# Mutating a minibinder against a regulator of CheA

The target is the positive regulator of CheA protein activity from Myxococcota.

Target sequence: MSVLHVLFRVGDAEYAIAADEVLQMESYDGATPVPNAAAHVAGIVQVRGRVVPVVDLRVRFNAPVRERTIDTRVVVAQRGERAVALLVDAAREVARLAPEQLKPPPPMVAAQSAGFVRAIAQVAGRMVMLIDLDRVVGEERLDGE

Starting binder: SSEEEKKEQGKKNYKEFMKELKDFEKELEEVAENGKELSEEEKFELMKRMIRFVNIKQYLKYWINDIALKKIDKVLDKAEKLLN

Every structure and binding outcome here is computed, and none is measured.

## Helix 2 and its neighbours on helix 3

What happens when binder Phe44, on helix 2, is mutated to Glu?

Prediction: The mutation is expected to reduce affinity. Phe44 rests against target Met25, Glu26 and Arg73, whereas the mutant has no reliably modelled bound position. Losing the ring probably removes useful packing, and a carboxylate may be unwelcome beside Glu26. The starting sequence remains the working design.

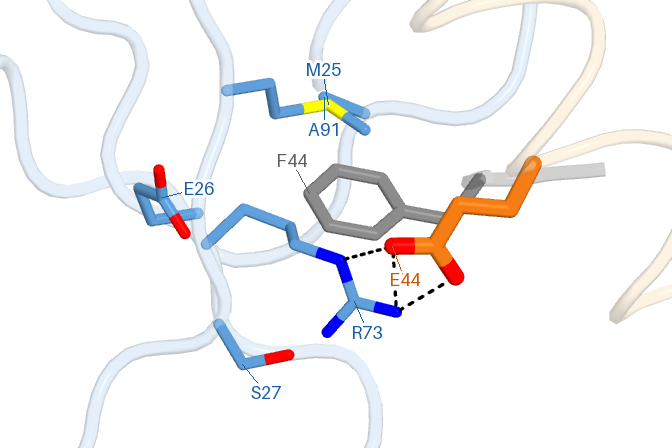
Phe44 to Glu, with the old side chain in gray, the new one in orange and target residues, including Met25, Glu26 and Arg73, in blue. These views use one predicted model apiece and draw its polar contacts as dashes; the text counts only contacts that most of the models share.

How does Gln58 to Glu, farther along helix 2, fare?

Prediction: The mutant is about level with the working design and is not kept. Gln58 hydrogen bonds to target Asp20, including its backbone. Glu still touches Asp20 but gives up those bonds and brings a like charge close, which suggests that this polar contact contributes little.

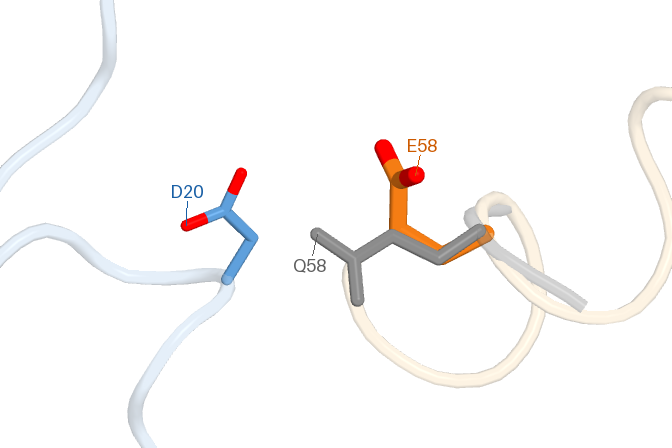
Gln58 to Glu beside target Asp20.

What follows from combining Glu41 to Asp and Met47 to Arg on helix 2 with Glu80 to Arg on helix 3?

Prediction: This mutant underperforms in silico and is set aside. In the working design, Glu41 pairs with target Arg73, Glu80 pairs with target Arg96, and Met47 nestles among target Met25, Ala91, Arg92 and Val94. The mutant cannot be placed with confidence. Both new arginines could be repelled by the target's own, but no single mutation can be blamed.

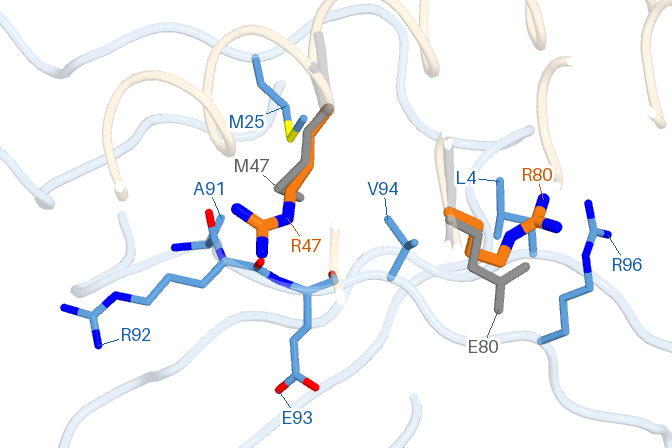
Met47 to Arg and Glu80 to Arg, overlaid on the earlier design's pose, near target Met25, Arg92, Val94 and Arg96.

What is the effect of Phe44 to Trp, Ile51 to Phe and Glu80 to Tyr together?

Prediction: The modelled interface deteriorates, so the working design stands. Ile51, on helix 2, fits against target Val6, Ala19 and Val22, a nonpolar patch suited to a branched aliphatic side chain. Three bulkier residues may overcrowd the interface, although the mutant's placement is too uncertain to show where.

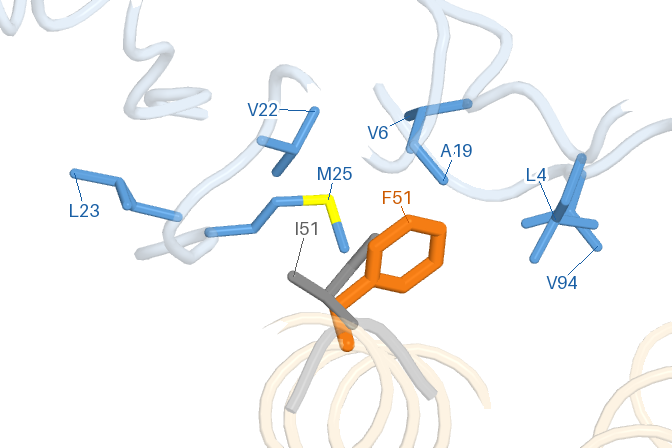
Ile51 to Phe near target Val6, Ala19 and Val22.

What does Glu41 to Ile do on its own?

Prediction: Affinity is expected to stay about the same, and Glu41 is retained. Its salt bridge to target Arg73 disappears, and Ile finds no lasting contact in exchange. The bridge therefore seems dispensable.

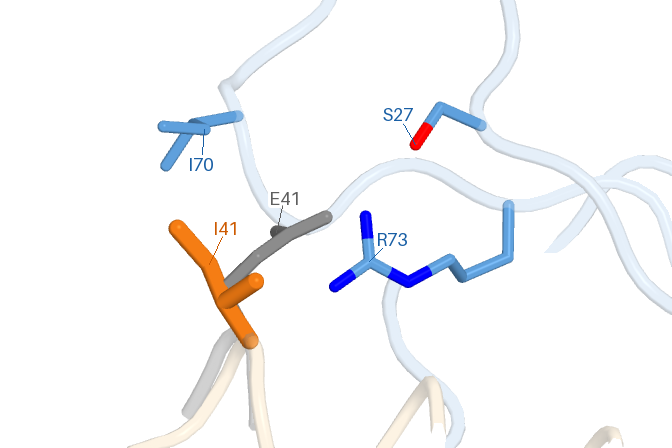
Glu41 to Ile near target Ser27, Ile70 and Arg73.

How does a mutant carrying Phe44 to Lys, Met47 to Arg and Glu80 to Met compare?

Prediction: It is inferior by the score and is dropped. No dependable complex emerges. Two nonpolar side chains that cover target Met25 become positively charged near target Arg73 and Arg92, a plausible cost, but the three mutations cannot be separated here.

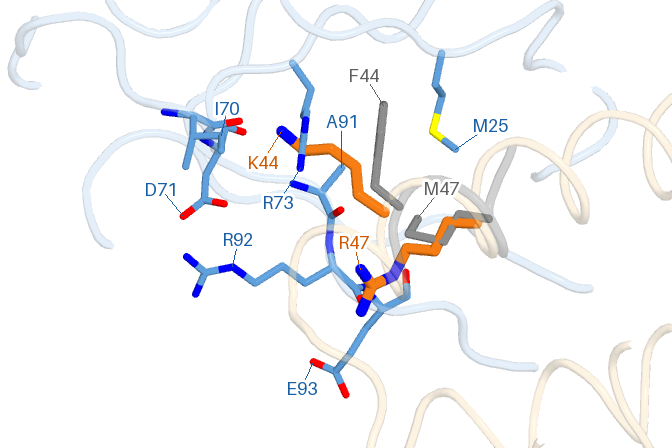
Met47 to Arg and Phe44 to Lys, overlaid on the earlier design's pose, near target Met25, Arg73 and Arg92.

What about Phe44 to Lys alone?

Prediction: The mutant underperforms in silico, and Phe44 stays. With the ring gone from target Met25, Glu26 and Arg73, the binding mode again becomes uncertain. Since either charge does poorly here, the likely common cause is lost aromatic packing.

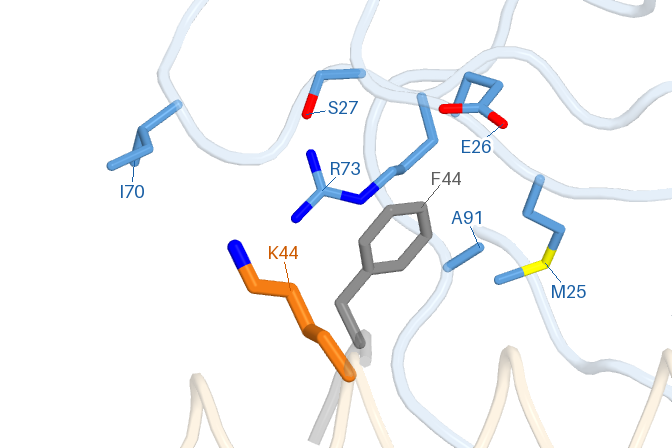
Phe44 to Lys near target Met25, Glu26 and Arg73.

One helical turn away, what results from Lys48 to Pro?

Prediction: Reduced affinity is expected, and the mutation is discarded. Lys48 lies against target Met25, while the mutant has no trustworthy docked arrangement. Proline lacks both lysine's reach and a backbone hydrogen bond donor, so it may remove that contact and distort helix 2.

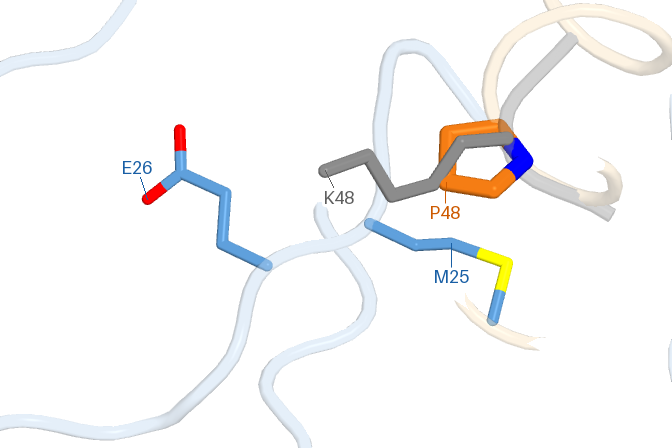
Lys48 to Pro beside target Met25 and Glu26.

## In and around the contact face

What does Leu60 to Tyr, on helix 2, change?

Prediction: The mutant is superior by the score and becomes the working design. Neither Leu nor Tyr makes a persistent contact with the target, so the contacts do not explain the gain. An effect on the binder's own fold is possible.

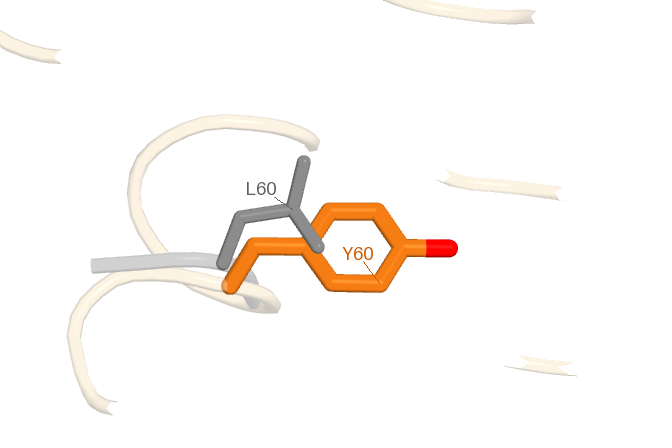
Leu60 to Tyr, with no target residue near enough to draw.

How do Phe44 to Tyr and Glu80 to Val perform together?

Prediction: The modelled interface deteriorates sharply, and neither is kept. No bound arrangement can be assigned with confidence. Tyr adds a hydroxyl where Phe meets target Met25, Glu26 and Arg73, while Val cannot make Glu80's salt bridge to target Arg96. Either change, or both, could be responsible.

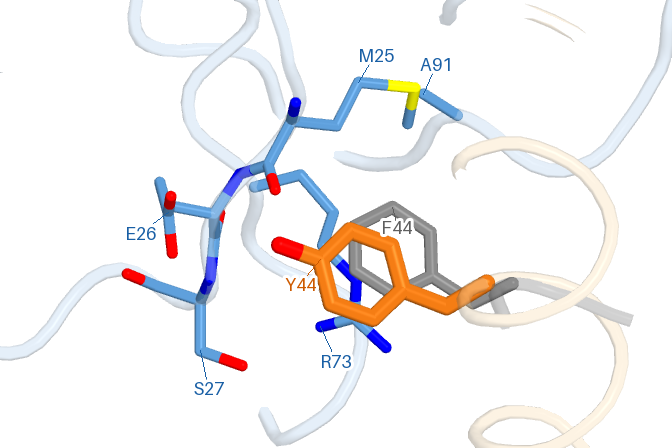
Phe44 to Tyr near target Met25, Glu26 and Arg73.

What happens with Glu80 to Met alone?

Prediction: It is expected to enhance affinity and joins Tyr60 in the working design. Met gives up the salt bridge to target Arg96, but still lies against Val94 and Arg96 and also reaches Ala95. Elsewhere, binder Lys48 pairs with target Glu26, binder Asp73 pairs with Arg96, and binder Leu76 meets target Leu4. A flexible nonpolar side chain may suit this strand, particularly when another acid takes over the charge pairing.

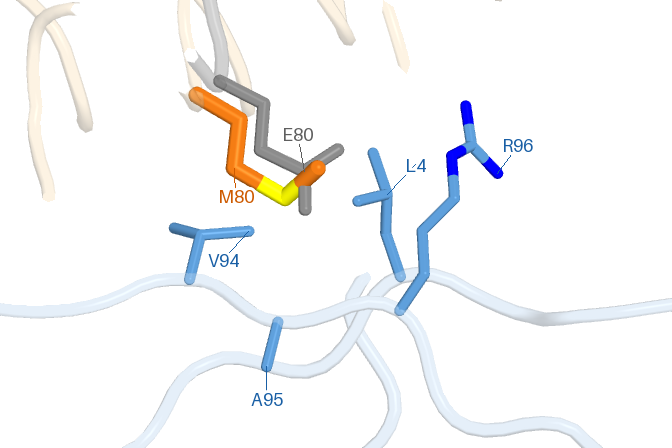
Glu80 to Met near target Leu4, Val94, Ala95 and Arg96.

What comes of Phe17 to Arg and Asp23 to Lys on helix 1, together with Met80 to Ile?

Prediction: The mutant outperforms the working design in silico, and all three mutations carry forward. Binder positions 17 and 23 have no stable target contact before or after. Ile80 keeps target Val94 and trades Ala95 and Arg96 for Leu4, a reasonable aliphatic match. Binder Gln58 gains packing against target Asp20, while binder Met47, Lys48 and Asn55 lose their respective links to target Val94, Glu26 and the Val22 backbone. These mixed changes do not single out a cause.

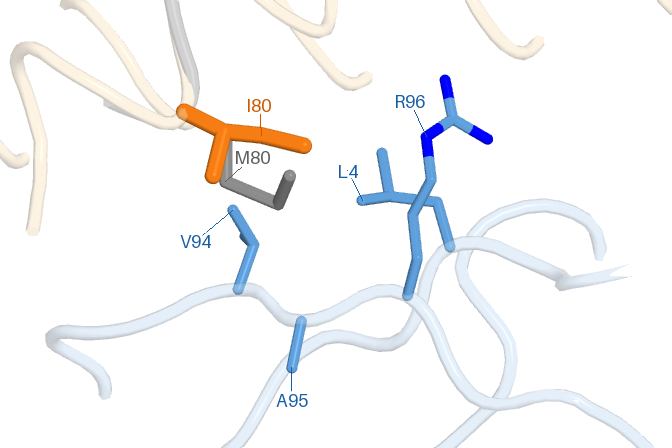
Met80 to Ile near target Leu4, Val94, Ala95 and Arg96.

Where does Arg52 to Tyr on helix 2, paired with Ile80 to Ala, leave the design?

Prediction: The score is essentially unchanged, and the pair is not adopted. Neither residue at position 52 engages the target consistently. Ala80 loses target Leu4 and only grazes Val94. Bulk at position 80 thus appears optional, unless Tyr52 compensates indirectly.

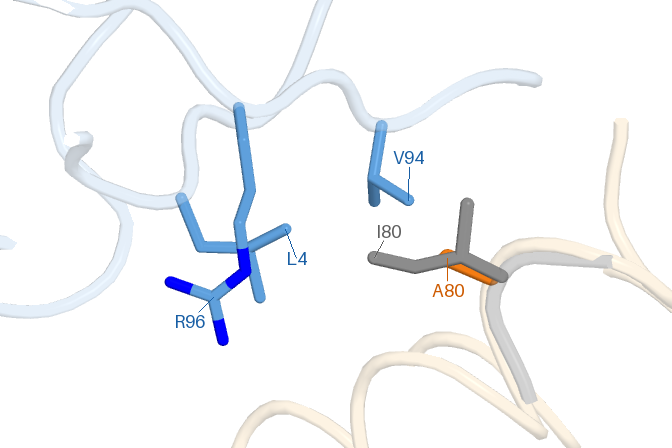
Ile80 to Ala near target Leu4, Val94 and Arg96.

What is the result of Tyr14 to Leu on helix 1 with Tyr59 to Lys on helix 2?

Prediction: The modelled interface improves, and both enter the working design. Neither position holds a target contact before or after, yet binder Met47 regains target Val94 as binder Ile80 loses it. The helices may settle a little differently, but the contacts offer no direct explanation, and neither mutation can take the credit alone.

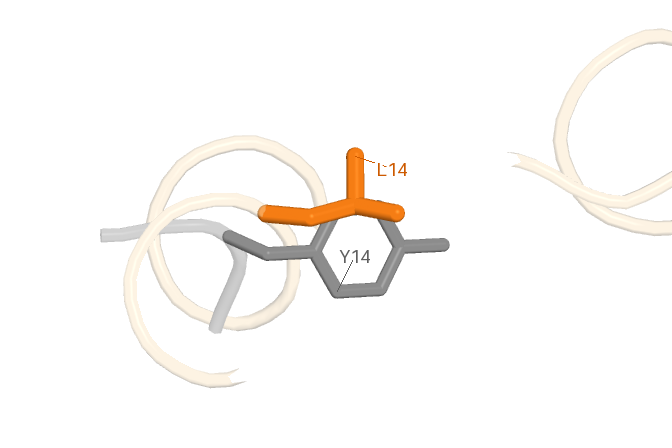
Tyr14 to Leu, with no target residue close enough to show.

## The patches around target Arg96 and Met25

How does the design respond to Leu76 to Gln on helix 3?

Prediction: The mutant is far inferior by the score, so Leu76 stays. Leu only brushes target Leu4 and Arg96, whereas Gln hydrogen bonds to Arg96. Binder Met47, Asp73 and Ile80 also gain contacts along that strand. However, binder Ile51 loses target Ala19, and binder Asn55 loses its hydrogen bond to the backbone of target Leu23. The binder may be shifting toward one side of the site at the expense of more valuable contacts on the other.

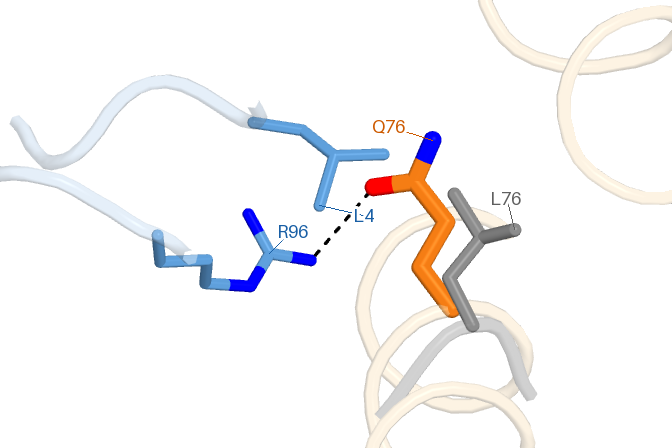
Leu76 to Gln beside target Leu4 and Arg96.

What does Phe44 to Ala do?

Prediction: It is expected to reduce affinity greatly and is not kept. Where Phe spans target Met25, Glu26 and Arg73, Ala just skims Arg73. Binder Met47 and Met50 both lose target Val94, although binder Ile80 picks up Val94 and Arg96. Together with the Glu and Lys mutants, this suggests that the ring supplies important packing and helps to seat helix 2.

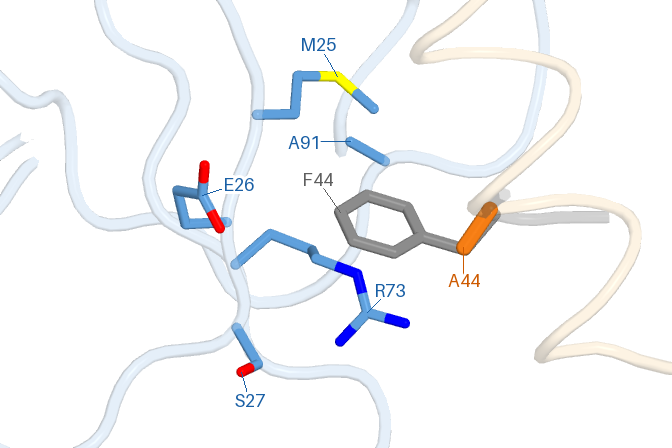
Phe44 to Ala near target Met25, Glu26 and Arg73.

## The interface as a whole

The best design carries Tyr14 to Leu, Phe17 to Arg, Asp23 to Lys, Tyr59 to Lys, Leu60 to Tyr and Glu80 to Ile. It far outperforms the start in silico, and its interface is predicted with confidence.

Final binder: SSEEEKKEQGKKNLKERMKELKKFEKELEEVAENGKELSEEEKFELMKRMIRFVNIKQKYKYWINDIALKKIDKVLDKAIKLLN

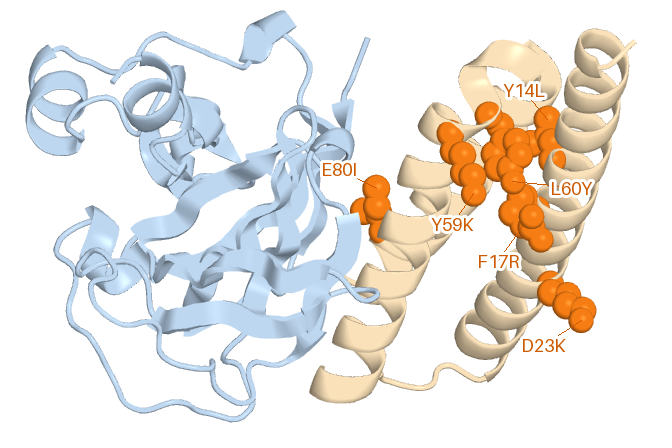
The final complex, with the target in pale blue, the binder in pale orange and side chains that differ from the start as orange spheres.

The predictions favor an unbroken helix 2 with a largely nonpolar contact face. Phe44, against target Met25, Glu26 and Arg73, has the strongest support. Met47 and Met50 cover target Val94, Ile51 and Val54 surround target Ala19, and Asn55 hydrogen bonds to the backbone of target Leu23, though none of these five is tested alone.

On helix 3, they favor Leu76 and a nonpolar Met or Ile at position 80, with Asp73 and Asp77 pairing with target Arg96. The polar contacts of binder Glu41 and Gln58 seem to matter little, while positions with no direct target contact can still help.

The predictions argue against a charged or very small residue at position 44, proline at 48 and glutamine at 76. More tentatively, because they appear only in combinations, Tyr or Trp at 44, Arg at 47, Phe at 51 and Arg, Tyr or Val at 80 are also choices to avoid.